The nanobody in this study covers a patch of holo-(acyl carrier protein) synthase 2 from Enterobacteriaceae where a largely nonpolar stretch of helix lies beside a strand from the start of the chain. All structures and outcomes here come from prediction, and none was measured in a laboratory.

Target sequence: MATHFARGILKDGHLLSVRLSSTSHNIARQLPAYRRTRYLASRALLAELLFMLYGISELPEIVTQKEGKPFFKDSHLPDFSIAYAGNIVGVALTTEGQCGLDMELLRVLRNTPQATMMEKLSIYQ

Starting nanobody: DVQLQESGGGLVQAGGSLRLSCAASGSLSRFSMMGWWRQAPGKEREFVARILSDGSTLLADSVKGRFTISIDSAENTLALQMNRLKPEDTAVYYCFALREIFYWGQGTQVTVSS

Residues are numbered sequentially along each chain, not by an antibody scheme. Mutations are always in the binder, and each variant is built on the running best and compared with it.

What follows from F102→P, at a CDR3 residue that rests against the target's A6, L49 and M52? The variant ranks far worse, with no reliable placement on the target. Phenylalanine bridges the strand and the helix, and proline probably lacks the reach to do so, besides constraining the backbone.

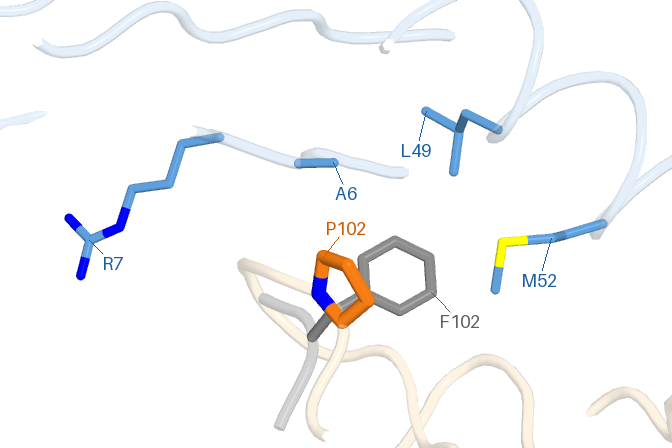
F102→P beside target A6, R7, L49 and M52, with the old side chain gray, the new one orange and target residues blue in every close-up. Only one of the repeated predictions is pictured each time, with dashes for its possible hydrogen bonds; some don't hold up in repeat predictions, and the text doesn't count them.

How does L58→F + F96→L fare, given that L58 in CDR2 touches target F51 and F96 in CDR3 touches target M52? It is strongly disfavored by the calculation, which finds no convincing complex. Both positions stay hydrophobic, so shape may matter as much as nonpolar character, though either mutation could be responsible.

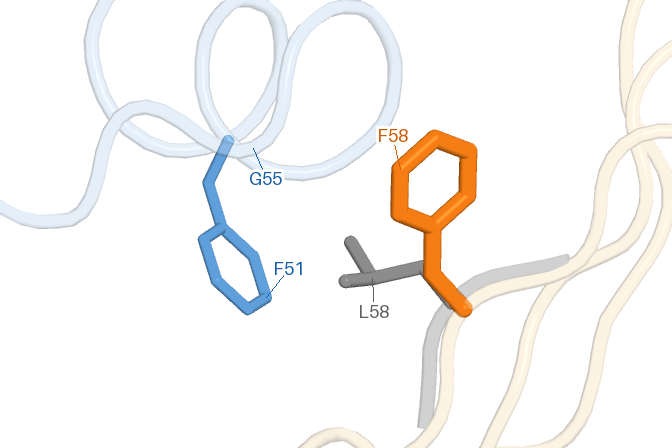
L58→F near target F51 and G55, with the variant laid onto the earlier pose.

In CDR2, R50 hydrogen-bonds to the backbone of target M52 and L53, while L58 lies against target F51. What does R50→F + L58→M do? Predicted affinity decreases sharply, and the binding mode becomes uncertain. A phenyl ring cannot donate hydrogen bonds to backbone carbonyls, a plausible cause, although the methionine may contribute.

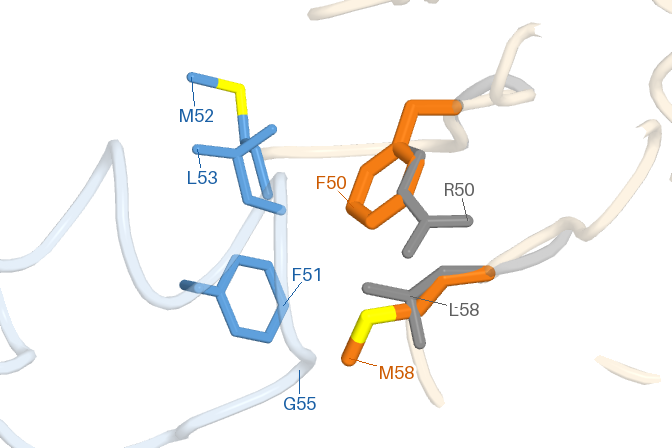
R50→F + L58→M near target F51, M52, L53 and G55, superposed on the earlier pose.

What about R50→K + E100→L, which changes that same arginine and a CDR3 glutamate that only grazes target F5? This variant is predicted to bind much worse and has no dependable pose. Lysine keeps the charge but lacks arginine's broad fan of hydrogen-bond donors. That could matter, but the leucine's effect cannot be separated from it.

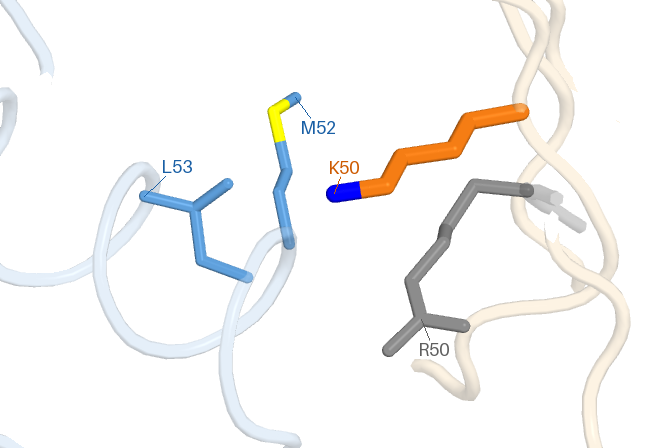
R50→K beside target M52 and L53.

Binder L58 meets target F51, and I101 in CDR3 meets target F5. How does L58→I + I101→F compare? It ranks far worse, and the nanobody cannot be placed with confidence. Branching near the backbone at 58 or a bulky ring at 101 may spoil the fit against these aromatic partners.

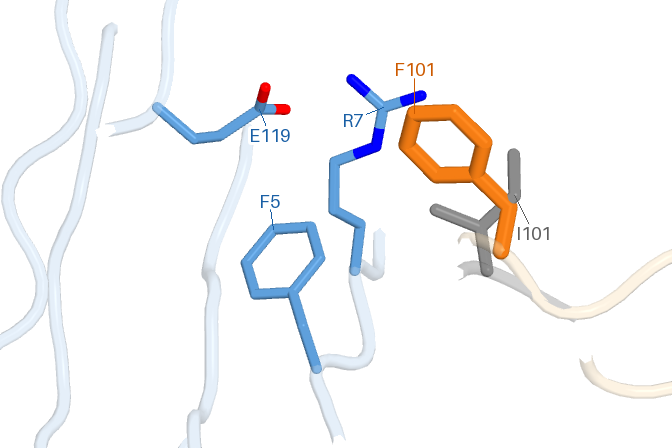
I101→F near target F5, R7 and E119, laid onto the earlier pose.

In CDR1, S32 brushes target H4, and M33 sits against target M52 and L53. What comes of S32→G + M33→R? The calculation disfavors it heavily and offers no trustworthy pose. Arginine would bring a charge onto a nonpolar patch, and glycine may loosen the loop.

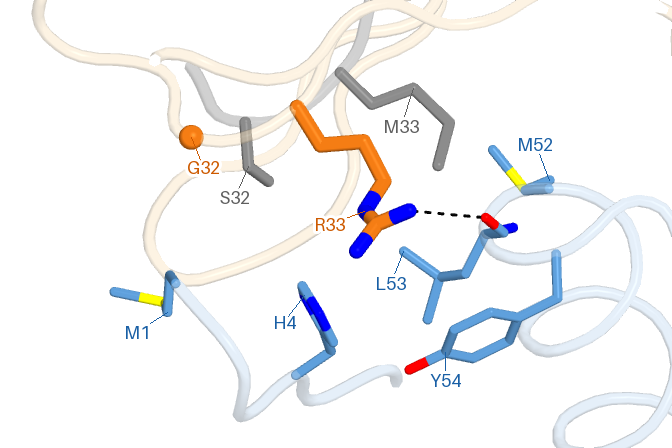
S32→G + M33→R with target M1, H4, M52, L53 and Y54.

Where does S32→T + F96→N land, altering the light touch on target H4 and a ring that contacts target M52? Predicted affinity falls steeply, with no settled complex. Both replacements of F96 so far remove its ring, which may be needed against the methionine, but each came with another mutation.

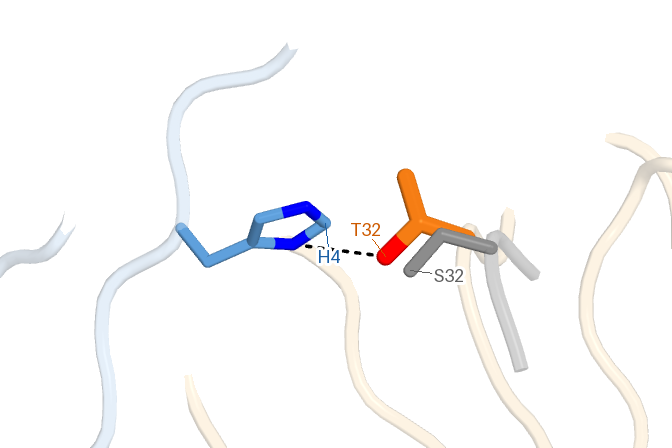
S32→T beside target H4.

Neither M34 in CDR1 nor R99 in CDR3 keeps a steady contact with the target. What is the effect of M34→V + R99→S? The variant ranks better and becomes the running best. V34 still has no steady contact, but S99 makes a backbone hydrogen bond to target H4, and binder S32 now presses on H4 and hydrogen-bonds to it. A smaller residue at 99 may let the loops settle against the strand, though the valine could also help.

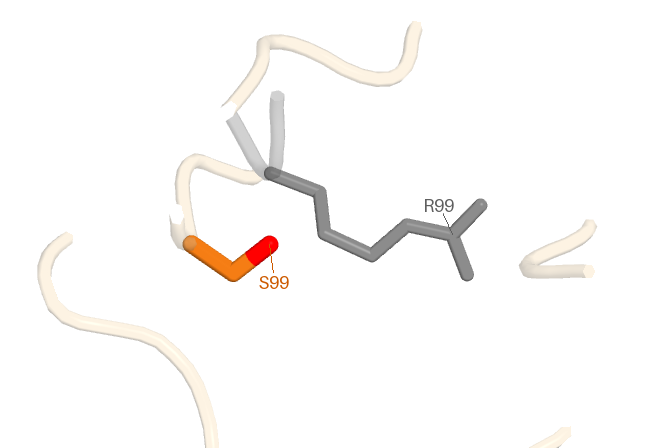
R99→S, with no target residue close enough to be drawn.

With L58 against target F51 and S99 bonded to target H4, how does L58→F + S99→G do? It is predicted to bind far worse, and no clear pose emerges. Phenylalanine at 58 has now appeared in two heavily disfavored variants and may be too bulky, while glycine could make CDR3 too flexible.

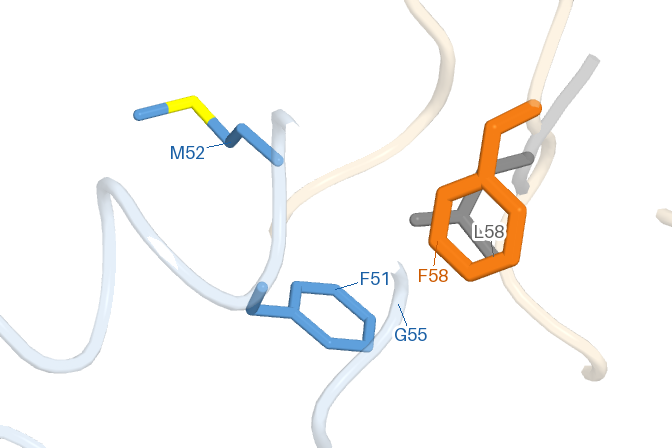
L58→F near target F51, M52 and G55.

What happens with F102→V, at the residue spanning target A6, L49 and M52? The calculation strongly disfavors it and cannot settle on a complex. Valine is hydrophobic and lacks proline's backbone restriction, so the two single mutations together suggest that this site needs a large side chain.

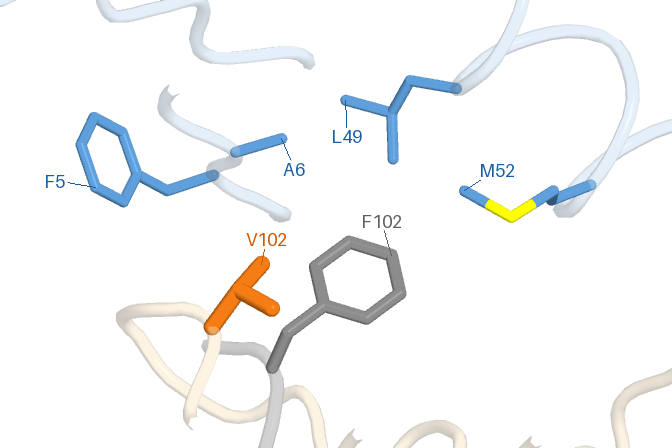
F102→V among target F5, A6, L49 and M52.

Binder S32 touches and hydrogen-bonds to target H4, whereas S56 in CDR2 has no lasting target contact. How does S32→T + S56→D turn out? Predicted affinity increases, and both mutations join the running best. T32 lies against H4 without the hydrogen bond, and D56 gains no steady partner, so the contacts do not explain the improvement. The result does suggest that F96→N was the trouble in the earlier T32 variant.

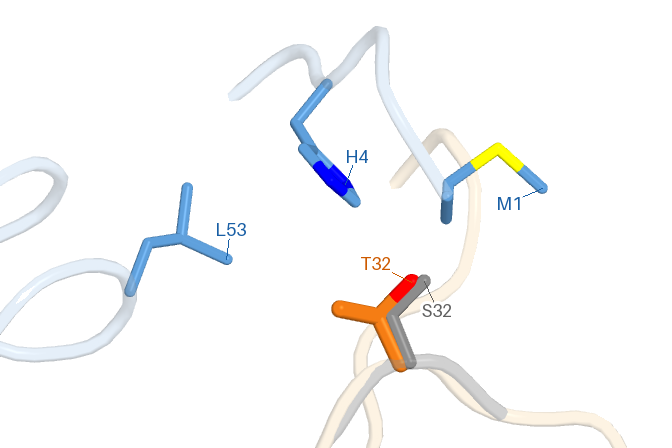
S32→T with target M1, H4 and L53.

The binder's L52 in CDR2 skims target M52 and L53, and E100 now shares a backbone-to-backbone hydrogen bond with target F5. What does L52→S + E100→G bring? It ranks much worse, leaving the pose in doubt. Glycine can form the same bond, but its flexibility may make the pairing costly. Serine also removes nonpolar surface near the helix.

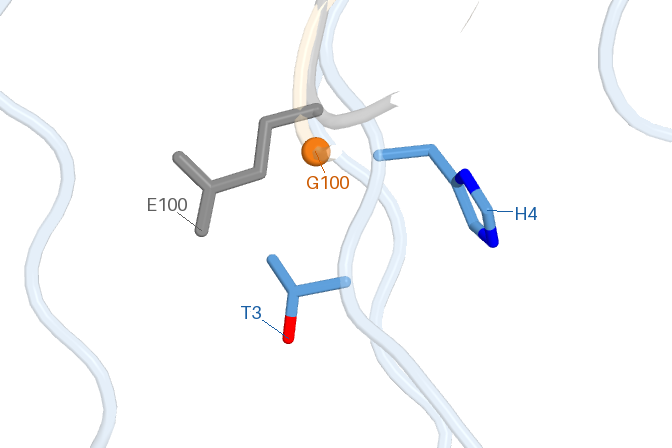
E100→G near target T3 and H4.

What results from M33→A + S99→R, where M33 covers target M52 and L53 and S99 bonds to target H4? The variant is predicted to bind much worse, and the nanobody shifts. A33 has no steady contact, R99 only grazes target F5, T32 leaves H4, and binder L98 leaves H4 and L53. Binder E100 and I101 instead engage target R7, and F102 reaches target E48. The new contacts apparently do not make up for those lost.

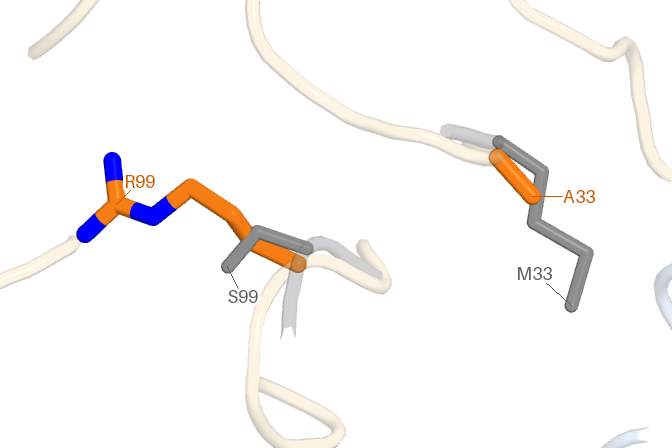
M33→A + S99→R with the old binder laid onto the new pose and no target residue close enough to be drawn.

Both T32 and S99 contact target H4. How does restoring their starting residues, T32→S + S99→R, compare? Predicted affinity decreases greatly. S32 hardly reaches H4, R99 holds no steady contact, and binder L98 loses target L53. Since S32 engaged H4 well alongside S99, the arginine is the likelier cause, although it is not tested alone.

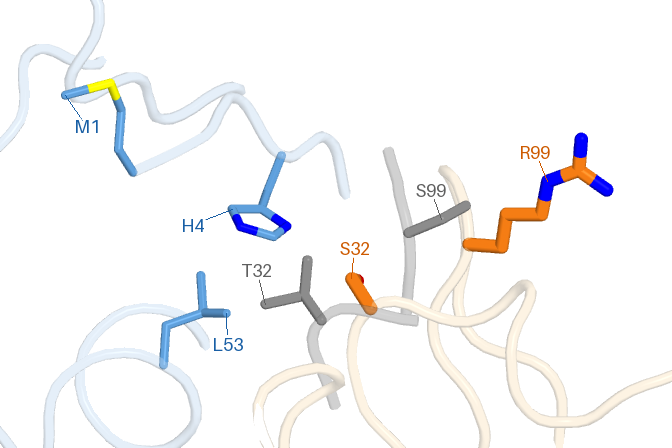
T32→S + S99→R near target M1, H4 and L53.

What does E100→Y do at the CDR3 position whose backbone pairs with target F5? It is favored by the calculation and is carried forward as the running best. Y100 keeps the backbone bond, lies against target T3, H4, F5 and L121, and hydrogen-bonds to target E119. This mutation stands alone, so it earns the credit. Its ring probably buries strand surface, while its hydroxyl suits a carboxylate that glutamate would tend to repel.

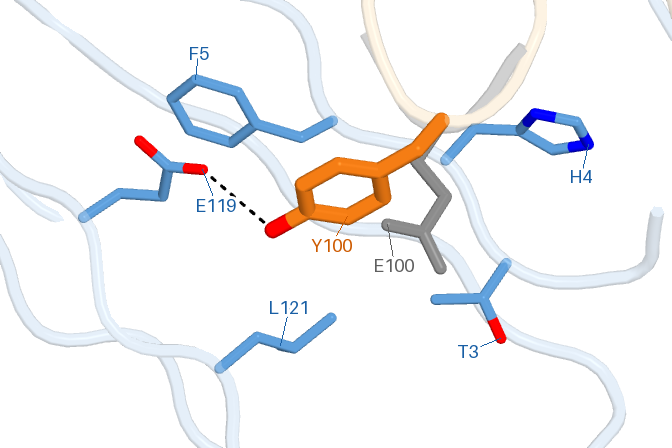
E100→Y among target T3, H4, F5, E119 and L121.

In CDR1, T32 rests on target H4 and M33 on target M52 and L53. What is the verdict on T32→K + M33→E? It ranks far worse, without a credible pose. As with arginine earlier, a charge at 33 seems ill suited to the nonpolar helix, though lysine may also fit poorly beside H4.

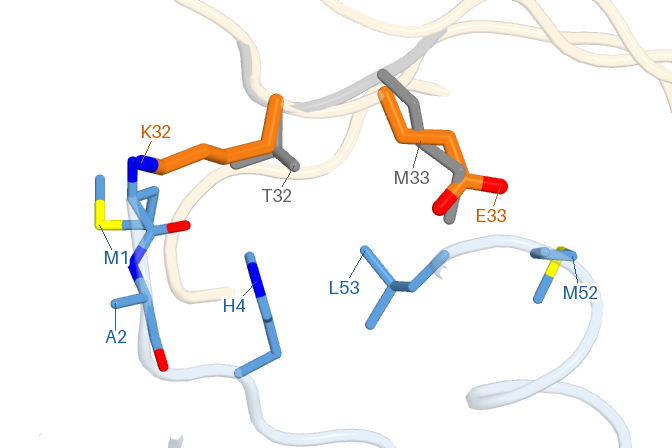
T32→K + M33→E near target M1, A2, H4, M52 and L53, laid onto the earlier pose.

How does M33→A + Y100→E perform, changing the residue on target M52 and L53 and the one spread across T3, H4, F5, E119 and L121? It is strongly disfavored by the calculation, and the pose moves. A33 has no steady contact, E100 pairs its backbone with target R7, binder I101 also meets R7, and R50 leans on target M52. Binder S99 loses H4, and L98 loses H4 and L53. Both A33 variants slide toward R7, hinting that methionine helps hold the nanobody in register.

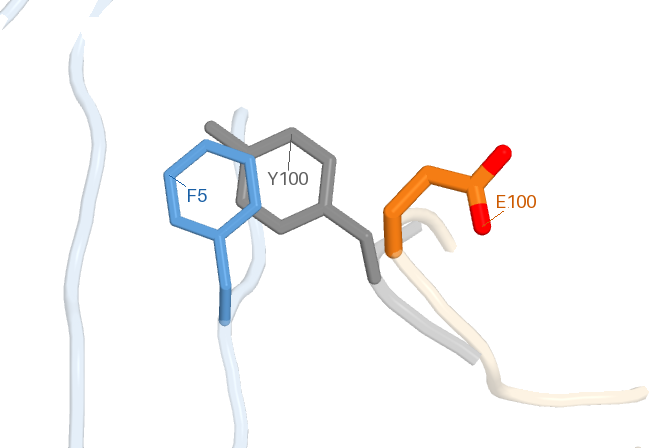
Y100→E near target F5, with the old binder laid onto the new pose.

What about I101→P, at the CDR3 side chain that lies against target F5? Predicted affinity drops sharply, and no pose can be trusted. Proline offers less nonpolar reach and may distort the backbone right beside the pairing between binder Y100 and target F5.

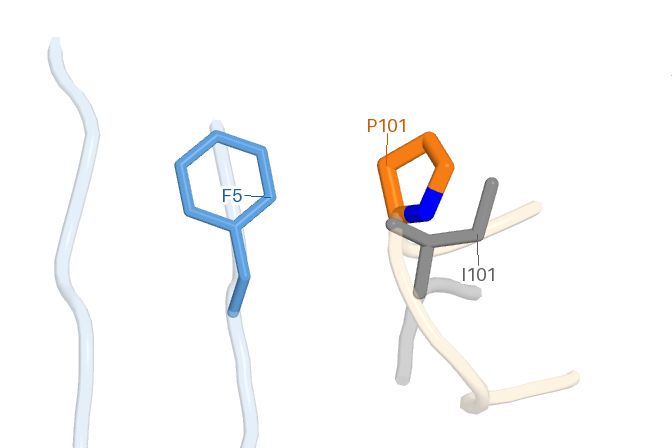
I101→P beside target F5.

Binder Y100 contacts target T3, H4, F5, E119 and L121, and I101 also contacts F5. How does Y100→V + I101→Q fare? It is predicted to bind worse. V100 keeps only the backbone bond with F5, and Q101 just brushes F5 and E119. The surviving bond may explain why the decline is smaller than in the other losing variants, while the lost side-chain packing probably accounts for the decline itself.

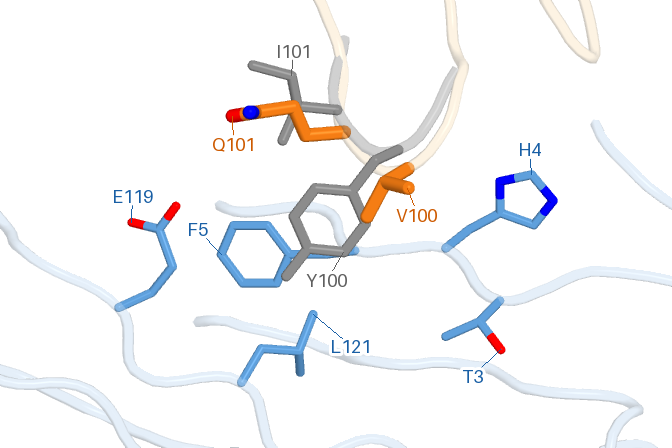
Y100→V + I101→Q with target T3, H4, F5, E119 and L121.

The best design overall carries S32→T + M34→V + S56→D + R99→S + E100→Y. It ranks far better than the start, and its interface is predicted with confidence.

Final nanobody: DVQLQESGGGLVQAGGSLRLSCAASGSLSRFTMVGWWRQAPGKEREFVARILSDGDTLLADSVKGRFTISIDSAENTLALQMNRLKPEDTAVYYCFALSYIFYWGQGTQVTVSS

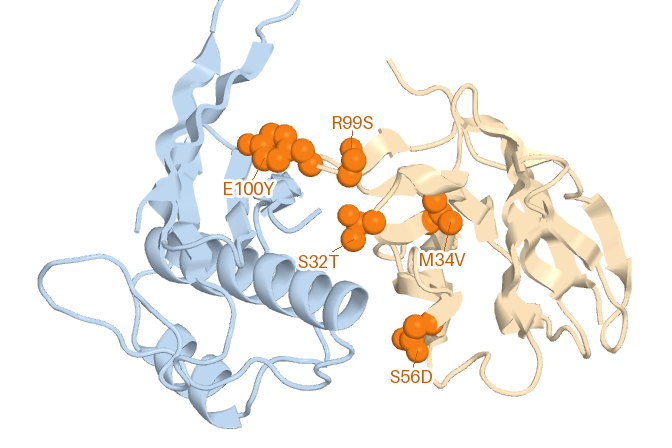
The whole final complex, with the target pale blue, the binder pale orange and the side chains that differ from the start as orange spheres.

On the target's helix, the predictions favor close nonpolar cover of L49, F51, M52 and L53. Binder M33, L58, F96 and L98 supply it, with a large aromatic F102 bridging to target A6 and R50 donating a hydrogen bond to the backbone of M52. Framework W37 and F47 also lie on the helix, and E44 forms a salt bridge with target K11, but these and L98 were never varied.

Along the target's strands, the predictions favor a small threonine at 32 and serine at 99 beside H4, and isoleucine at 101 against F5. At 100 they favor tyrosine, which pairs its backbone with F5, covers the neighboring surface and reaches E119.

The clearest changes to avoid are shrinking F102 and placing proline at 101 or 102. On the weaker evidence of paired mutations, the predictions also disfavor a charge or alanine at 33, arginine at 99, glycine at 99 or 100, and the replacements tried for R50, L58 and F96.